Designing a minibinder for a Ktedonobacteria response regulator

The surface covered by this binder was a largely helical stretch of a DNA-binding response regulator from Ktedonobacteria, where nonpolar side chains lay among arginines and lysines. The binder was a 64-residue miniprotein with three helices. Every structure and binding effect described here was computed, and none was measured.

Target sequence: MSLKVLIAEAQEVLRIGLRSILTSDTRVSEVHDVRDERNLHLYLANNKPDLVIVNQNLLADISILQTKNFVILAVEPNITTLKAAYEYGARGYLSVNVSAELLRTLLRPSKDAFLVEPTLVPAVMEFVFDKQIPAVPNETLLTPREKEIVRLLRKGYDRSSIARQLCITETTLKTHMKNIAKKRSTALFSKT

Starting binder: MEERRRRRAEEAFAFFLAALARLKARGYSDEEAYDEAYFVYLYMYNFGDDDDDDITALYRRALQ

The two are predicted to dock like this:
């Protein structure tokens, strides 16, 4: 419960903000920062931080963080760089605009969760399902119209676009979505 | 606009994580849990801010 955190960020304002968020948390005992990749290498050669938070733009070679507990911060998050971070064993890939609350979740010992930049979640799920995640067991309970709505949602269409494409009102789309939720989320709505 | 969209995504992601954890605790396979949790994400992202939505209320009651 006494975490040593390293921040690797060249931009002073971002570095100050990250330090402020982290030092306000009682789980954090030390916060250090470095401003370039050379000093990141030097620090890691002589120290063992419990968590490394690093701006993607500072890294020429993400592999130096392999085997470390690290999170990549991206100015412009994208799926290609997210995949690289995941493949090198990152704990997460987030925007530099990450909320303080989401950033603090990194201070919890959760090895089973890769923290995905929230705006990229649809794109990540598209890659996962496109690589043929086995068939969804509950999909046979959906009507053909309901299946089509779910398919369009998974492709990232917004509610107005889906309603237009299916030639229905947004109110009618909402009714379909409620029916889908009742069919799919029964286990979540049930008491223990 | 972009800030609002981002806040919506963060809230929906919190529901995704909560749903995933609950379904796995109930013995669902990873595949089943991820798919159901992703539907919760999509619902809350697109409809979570709607007034008088009984499904949103059920998700909040069950998962928060």
């Amino acid at each position: 419960m006494s975490l040593k955190v390293l921040i690797a960020e060249a931009q002073e304002v971002l570095r100050i903000g990250l330090r402020s968020i982290l030092t306000s948390d009682t789980r954090v005992s030390e916060v250090h920062d470095v401003r370039d990749e050379r000093n990141l290498h030097l620090y890691l050669a002589n120290n063992k931080p419990d968590l490394v938070i690093v701006n993607q733009n500072l890294l020429a070679d993400i592999s130096i963080l392999q085997t470390k507990n690290f999170v990549i911060l991206a100015v412009e998050p994208n799926i290609t760089t997210l995949k690289a971070a995941y493949e090198y064993g990152a704990r997460g890939y987030l925007s530099v605009n990450v909320s303080a609350e989401l950033l603090r979740t990194l201070l919890r010992p959760s090895k089973d969760a890769f923290l995905v930049e929230p705006t990229l979640v649809p794109a990540v799920m598209e890659f996962v399902f496109d690589k043929q995640i086995p068939a969804v067991p509950n999909e046979t309970l959906l009507t053909p119209r309901e299946k089509e709505i779910v398919r369009l949602l998974r492709k990232g269409y917004d509610r107005s676009s889906i309603a237009r494409q299916l030639c229905i009102t947004e109110t009618t789309l909402k009714t379909h979505m409620k029916n889908i939720a009742k069919k799919r989320s029964t286990a979540l709505f049930s008491k223990t | 606009m972009e800030e609002r969209r981002r806040r919506r995504a963060e809230e929906a992601f919190a529901f995704f994580l909560a749903a995933l954890a609950r379904l796995k605790a109930r013995g669902y396979s990873d595949e089943e849990a991820y798919d159901e949790a992703y539907f919760v994400y999509l619902y809350m992202y697109n409809f979570g801010d709607d007034d008088d939505d009984d499904i949103t209320a059920l998700y909040r009651r069950a998962l928060q």

In the starting model, the binder's first helix ran from the target's N97 and P118 to its L188. The second crossed the target's F129, R154, M177 and R184, an acidic loop faced its R159 and K174, and the third helix lay along its K178, S185 and F189. A script chose the substitutions, making each mutant from the best design so far.

1. The first mutant combined R26Y and F47Y. The binder's R26 had hydrogen-bonded to the target's backbone at A187 and S190, while F47 lay against the target's R159, K174 and M177. The pair was predicted to preserve affinity and was not kept. Y26 gave up the hydrogen bonds but touched A187, and Y47 kept the same neighbours, as might be expected when a ring merely gains a hydroxyl.

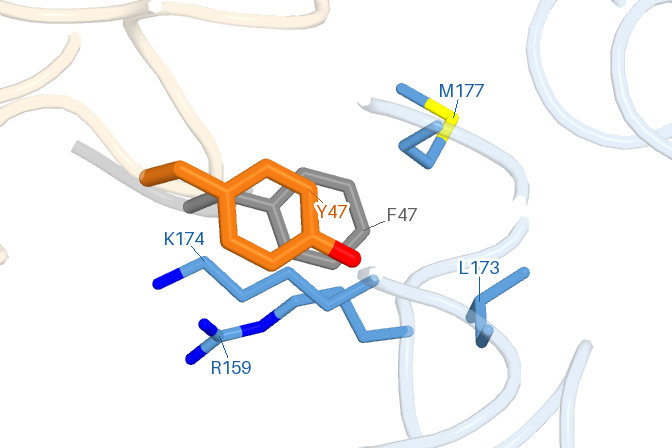
F47Y beside the target's R159, K174 and M177, with the old side chain gray, the new one orange and target residues blue. The close-ups each come from a single predicted structure, whose polar contacts are dashed; some don't hold up in repeat predictions, and the text doesn't count them.

2. Next came E10D and I55M. The binder's E10 had hydrogen-bonded to the target's S99 and touched P118, and I55 rested on the target's K178, A181 and K182. Modelled binding dropped, so the starting design stayed. The shorter D10 hardly reached its partners, M55 lost K182, and the binder's loop lost salt bridges to the target's R159 and K174. Either substitution could have loosened the fit.

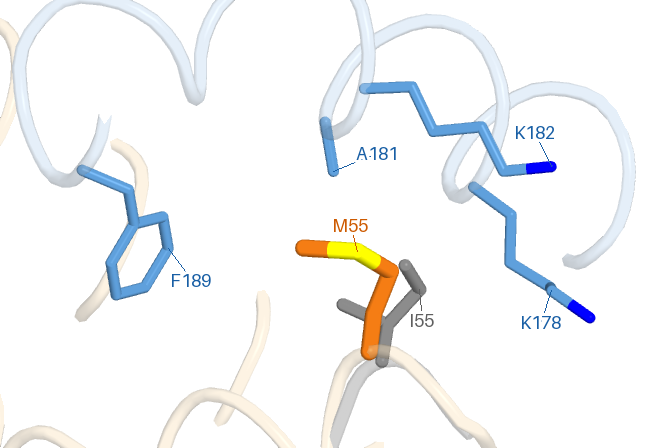
I55M with the target's K178, A181, K182 and F189.

3. E31K and A62L changed binder residues that only grazed the target, at P134 and L188 respectively. With both applied, binding was expected to stay flat, and neither was retained. K31 reached the target's I133 and P134, and L62 met its F189. Hydrogen bonds to the target's N138 and S185 disappeared, however, perhaps cancelling those gains.

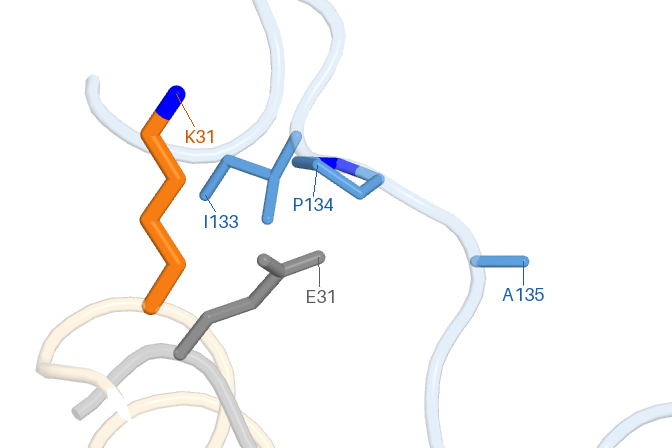
E31K near the target's I133, P134 and A135.

4. This mutant carried L20Y and D35L. The binder's L20 had no lasting contact, whereas D35 touched the target's F129 and V136 and formed salt bridges with R154 and R184. The model classed the pair as affinity-lowering, and it was dropped. Y20 found no partner, and L35 touched only the target's I133. Leaving those arginines without an acidic partner here may have been costly, though the bulkier Y20 could also have disturbed the binder.

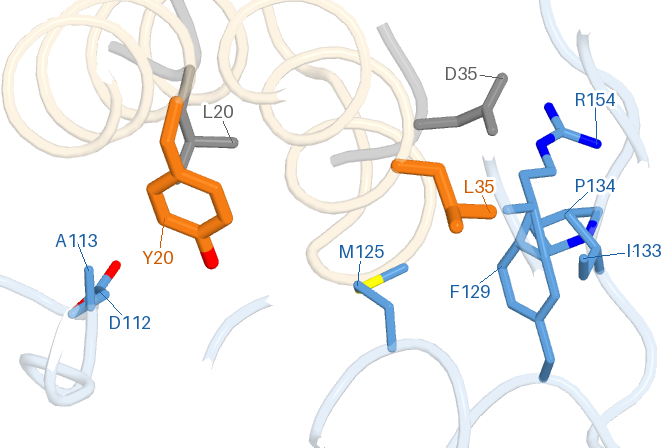
D35L and L20Y, with target residues including F129, I133 and R154.

5. D35E came with N46E. The binder's D35 paired with the target's R154 and R184, and N46 made a hydrogen bond through its backbone to the target's R159. Predicted binding held steady, leaving the starting design in place. E35 kept the salt bridges, suggesting that either acid could reach the arginines. E46 formed a salt bridge with R159, but the extra charge pairing brought no evident net benefit.

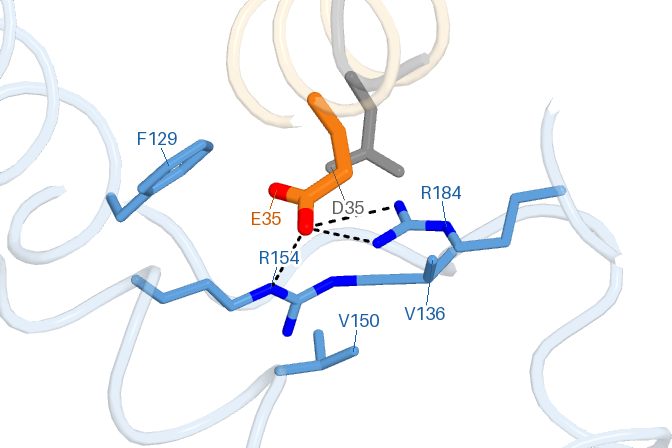
D35E among the target's F129, V136, R154 and R184.

6. F39S and D50E followed. The binder's F39 sat against the target's M177, I180, A181 and R184, and D50 formed salt bridges with the target's R159 and K174. Expected binding went down sharply, and the mutant was discarded. No reliable bound arrangement emerged, so its contacts could not be read. A small polar serine would leave that mostly nonpolar patch uncovered, but its effect could not be separated from that of lengthening the loop acid.

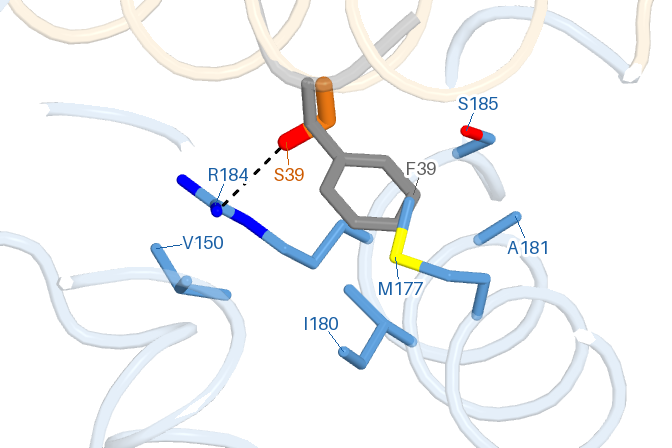
F39S with the target's M177, I180, A181 and R184.

7. N46Q was paired with F47Y. The binder's N46 had offered only its backbone hydrogen bond to the target's R159, and F47 lay against R159, K174 and M177. The pair was predicted to enhance affinity and became the best design so far. Q46 kept that bond, added one to the backbone of R159 and reached the target's L153 and D158, while Y47 kept the old ring's contacts. Glutamine's longer reach and its amide, which can donate hydrogen bonds as glutamate cannot, seem the likelier explanation, although neither substitution was tested alone.

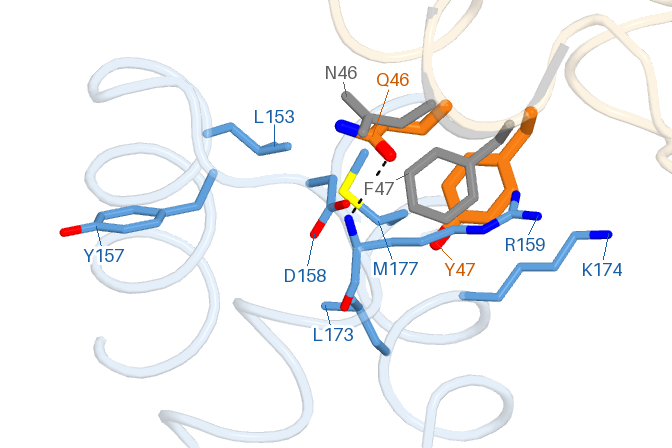
N46Q and F47Y with the target's L153, D158, R159, K174 and M177.

8. The next substitutions were R6Y and Y43D. The binder's R6 had hydrogen-bonded to the target's N97 backbone and formed a salt bridge with E117, while Y43 covered the target's M177 and A181. Binding fell steeply in the model, and both were rejected. The binder could no longer be placed with any certainty. Tyrosine could not replace the salt bridge, and aspartate would put a charge against nonpolar side chains, so either might have been responsible.

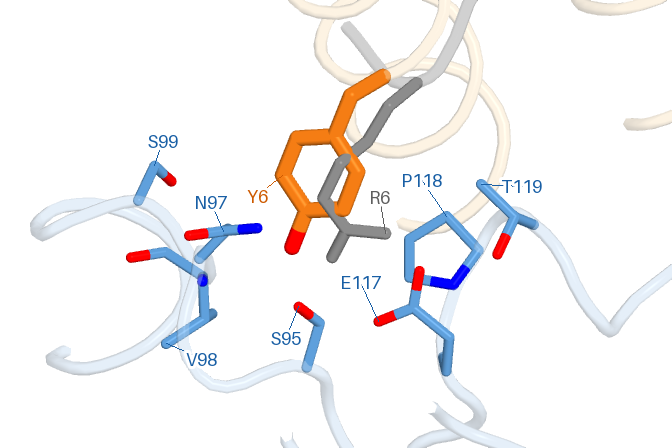
R6Y near the target's N97, E117 and P118.

9. D35L returned, this time with Y38E. The binder's D35 touched the target's F129 and paired with R154 and R184, and Y38 spread across the target's V121, P122, M125, F129 and R154. Computed binding went up, making this the best design so far. L35 settled against F129, V136 and R184, while E38 touched M125 and formed a salt bridge with R154. Plausibly E38 took over the charge pairing and freed position 35 to be nonpolar. That would fit the poorer prediction for D35L in mutant 4, which had no replacement acid, though it differed in other ways too.

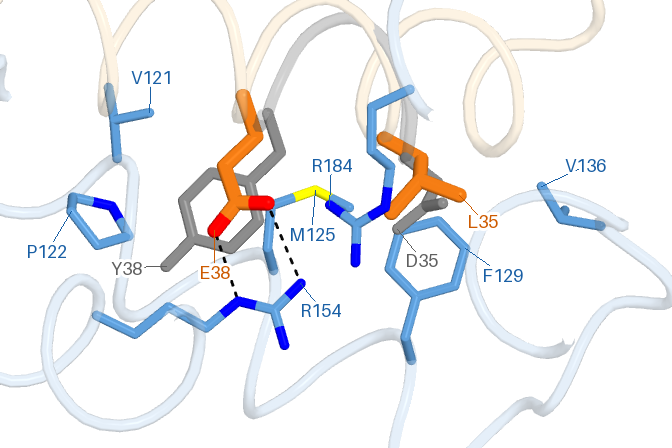
Y38E and D35L with the target's M125, F129, V136, R154 and R184.

10. F16N and L63I were tried together. The binder's F16 had touched the target's V121, and L63 just brushed its L188. The pair was predicted to lower affinity greatly and was not kept. Neither new residue held a contact, and the binder moved on the target, its F13 leaving the target's P118. Swapping a large nonpolar ring for asparagine may have unsettled the first helix, though L63I could have contributed.

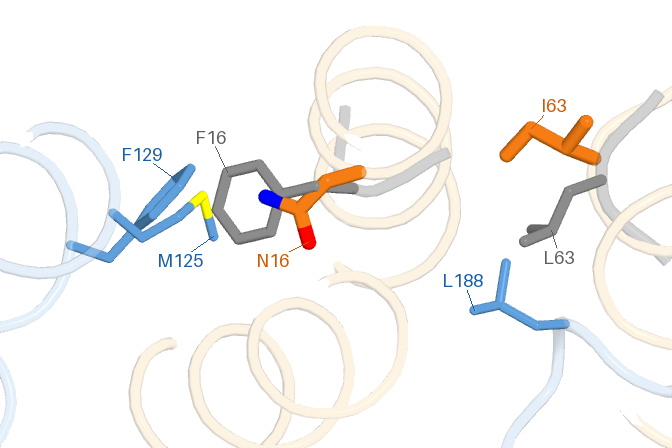
F16N and L63I with the target's M125, F129 and L188, the old binder overlaid on the new pose.

11. This mutant joined E38D to Y59K. The binder's E38 touched the target's M125 and paired with R154, while Y59 hydrogen-bonded to the target's S185 and lay against F189. Modelled binding dropped a long way, and the mutant was set aside. D38 kept the salt bridge but fitted less closely against R154. K59 made no lasting contact, and the binder's D53 lost the target's K174 and K178. Replacing a ring with a positive charge beside an already basic helix was probably part of the problem.

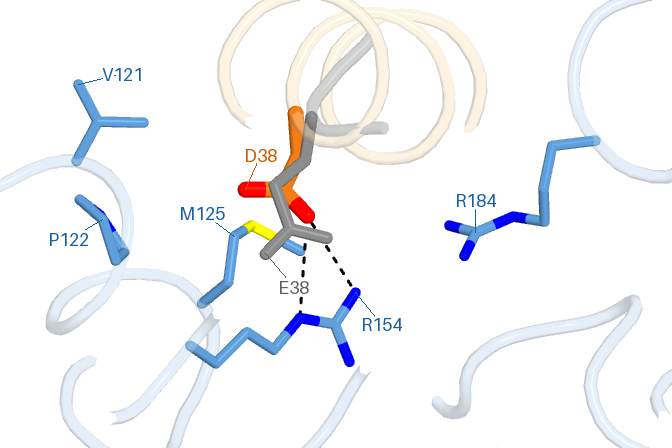
E38D with the target's M125, R154 and R184.

12. E38F came with L58I. The binder's E38 supplied the salt bridge to the target's R154, and L58 leaned on the target's F189. With these applied, expected binding went far down, so neither was retained. F38 gained the target's V121 and P122 but could not pair with R154, leaving no acid at either 35 or 38. I58 lost F189, and the neighbouring Y59 lost the target's S185. Both the unpaired arginine and the loosened third helix were plausible causes.

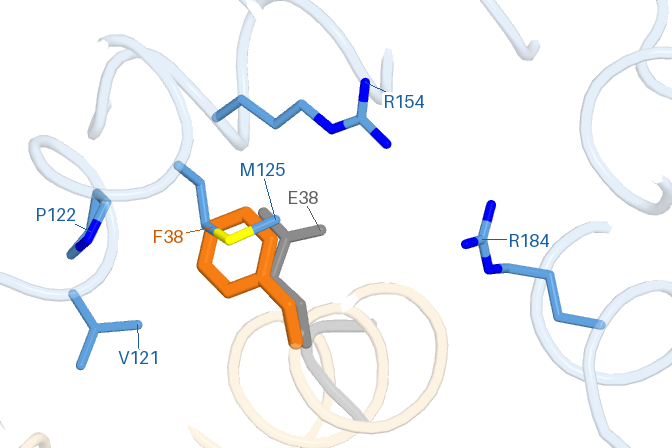
E38F with the target's V121, P122, M125 and R154.

13. E10P and F39T came next. By now the binder's E10 only skimmed the target's S99 and P118, while F39 still covered the target's M177, I180, A181 and R184. The pair was predicted to preserve affinity and was not carried forward. P10 grazed P118, and T39 touched only R184. The contacts did not explain this tolerance, but it cautioned against blaming mutant 6 simply on the loss of the ring.

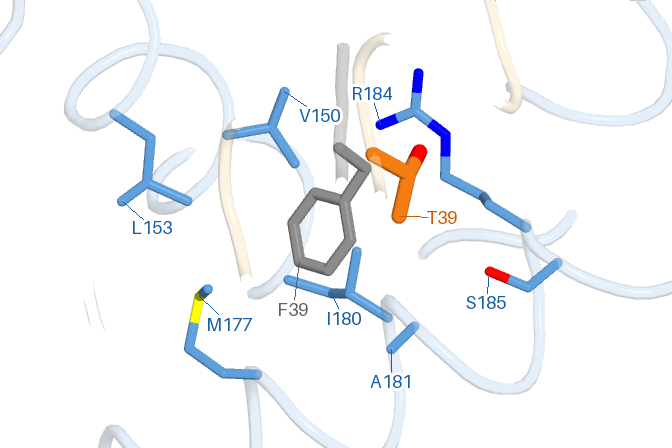
F39T with the target's M177, I180, A181 and R184.

14. F13L was combined with Y43A. The binder's F13 had nestled among the target's L102, L115, V116, P118 and V121, and Y43 rested on the target's M177. Predicted binding fell heavily, and the mutant was dropped. L13 kept only P118, and A43 scarcely reached M177. The binder changed position, and its Q46 lost the target's D158 and a hydrogen bond to R159. Shrinking both aromatic residues probably removed support from separate parts of the interface.

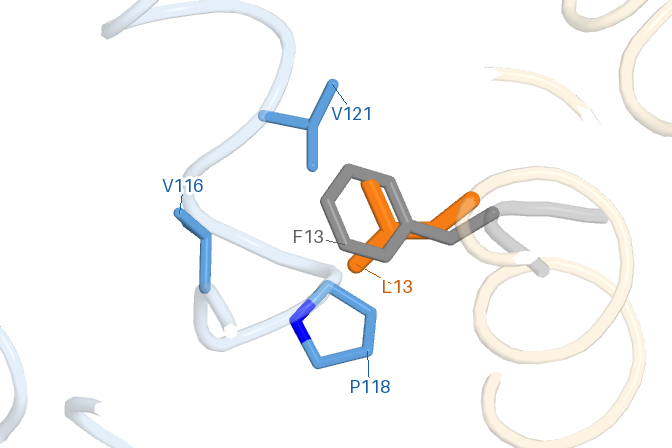
F13L with the target's V116, P118 and V121, the old binder overlaid on the new pose.

15. This mutant carried E31A and Y45R. The binder's E31 had touched the target's F129, and Y45 lightly brushed its D158. Computed binding went up, and both substitutions were kept. Neither new residue made a stable contact. Instead the binder resettled, with L23 gaining the target's A187 and Q46 its M177, while F13 left the target's P118. The benefit may have been indirect, and the contacts did not reveal which substitution produced it.

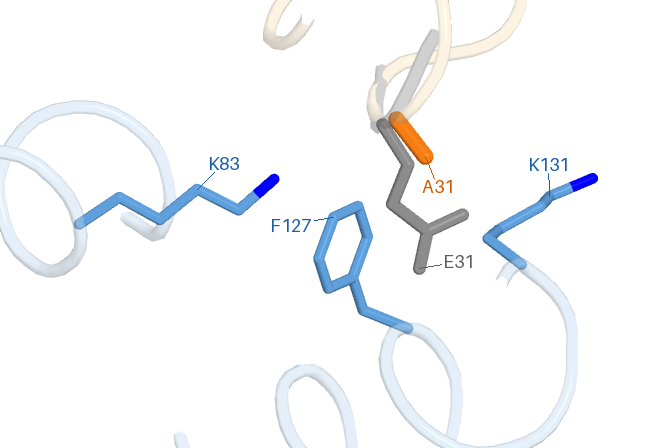
E31A with the target's K83, F127 and K131, the old binder overlaid on the new pose.

Mutant 15 was the best design overall, carrying E31A, D35L, Y38E, Y45R, N46Q and F47Y. It was predicted to bind far better than the start, with a confidently modelled interface.

Final binder: MEERRRRRAEEAFAFFLAALARLKARGYSDAEAYLEAEFVYLYMRQYGDDDDDDITALYRRALQ

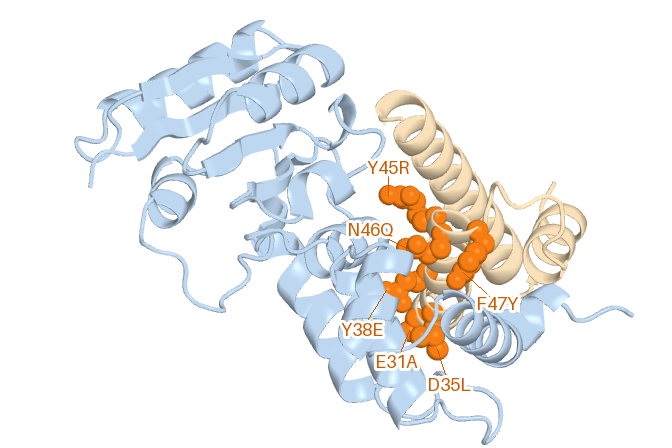
The final complex, with the target pale blue, the binder pale orange and side chains that differ from the start as orange spheres.

The predictions favored an interface carried by the binder's second helix. They favored an acid for the target's R154, finally E38, with leucine at 35 succeeding only alongside it. Glutamine at 46 reached the backbone of the target's Y157 and R159. Aromatic residues at 39, 43 and 47 covered the area around the target's M177, although threonine at 39 was tolerated in one mutant.

Around that core, the favored design kept acidic D50, D53 and D54 facing the target's K174 and K178, and nonpolar I55 against its A181. The binder's L58 and Y59 covered the target's F189, with Y59 also hydrogen-bonding to S185, while A19, L23 and Y28 met the target's A187 and L188.

The predictions argued against leaving both 35 and 38 without an acid, shrinking Y43, or disturbing L58 and Y59. They also disfavored mutants that replaced F13 or F16, even though neither was part of the final interface. Because every substitution came with a partner, each of these cautions remains an inference.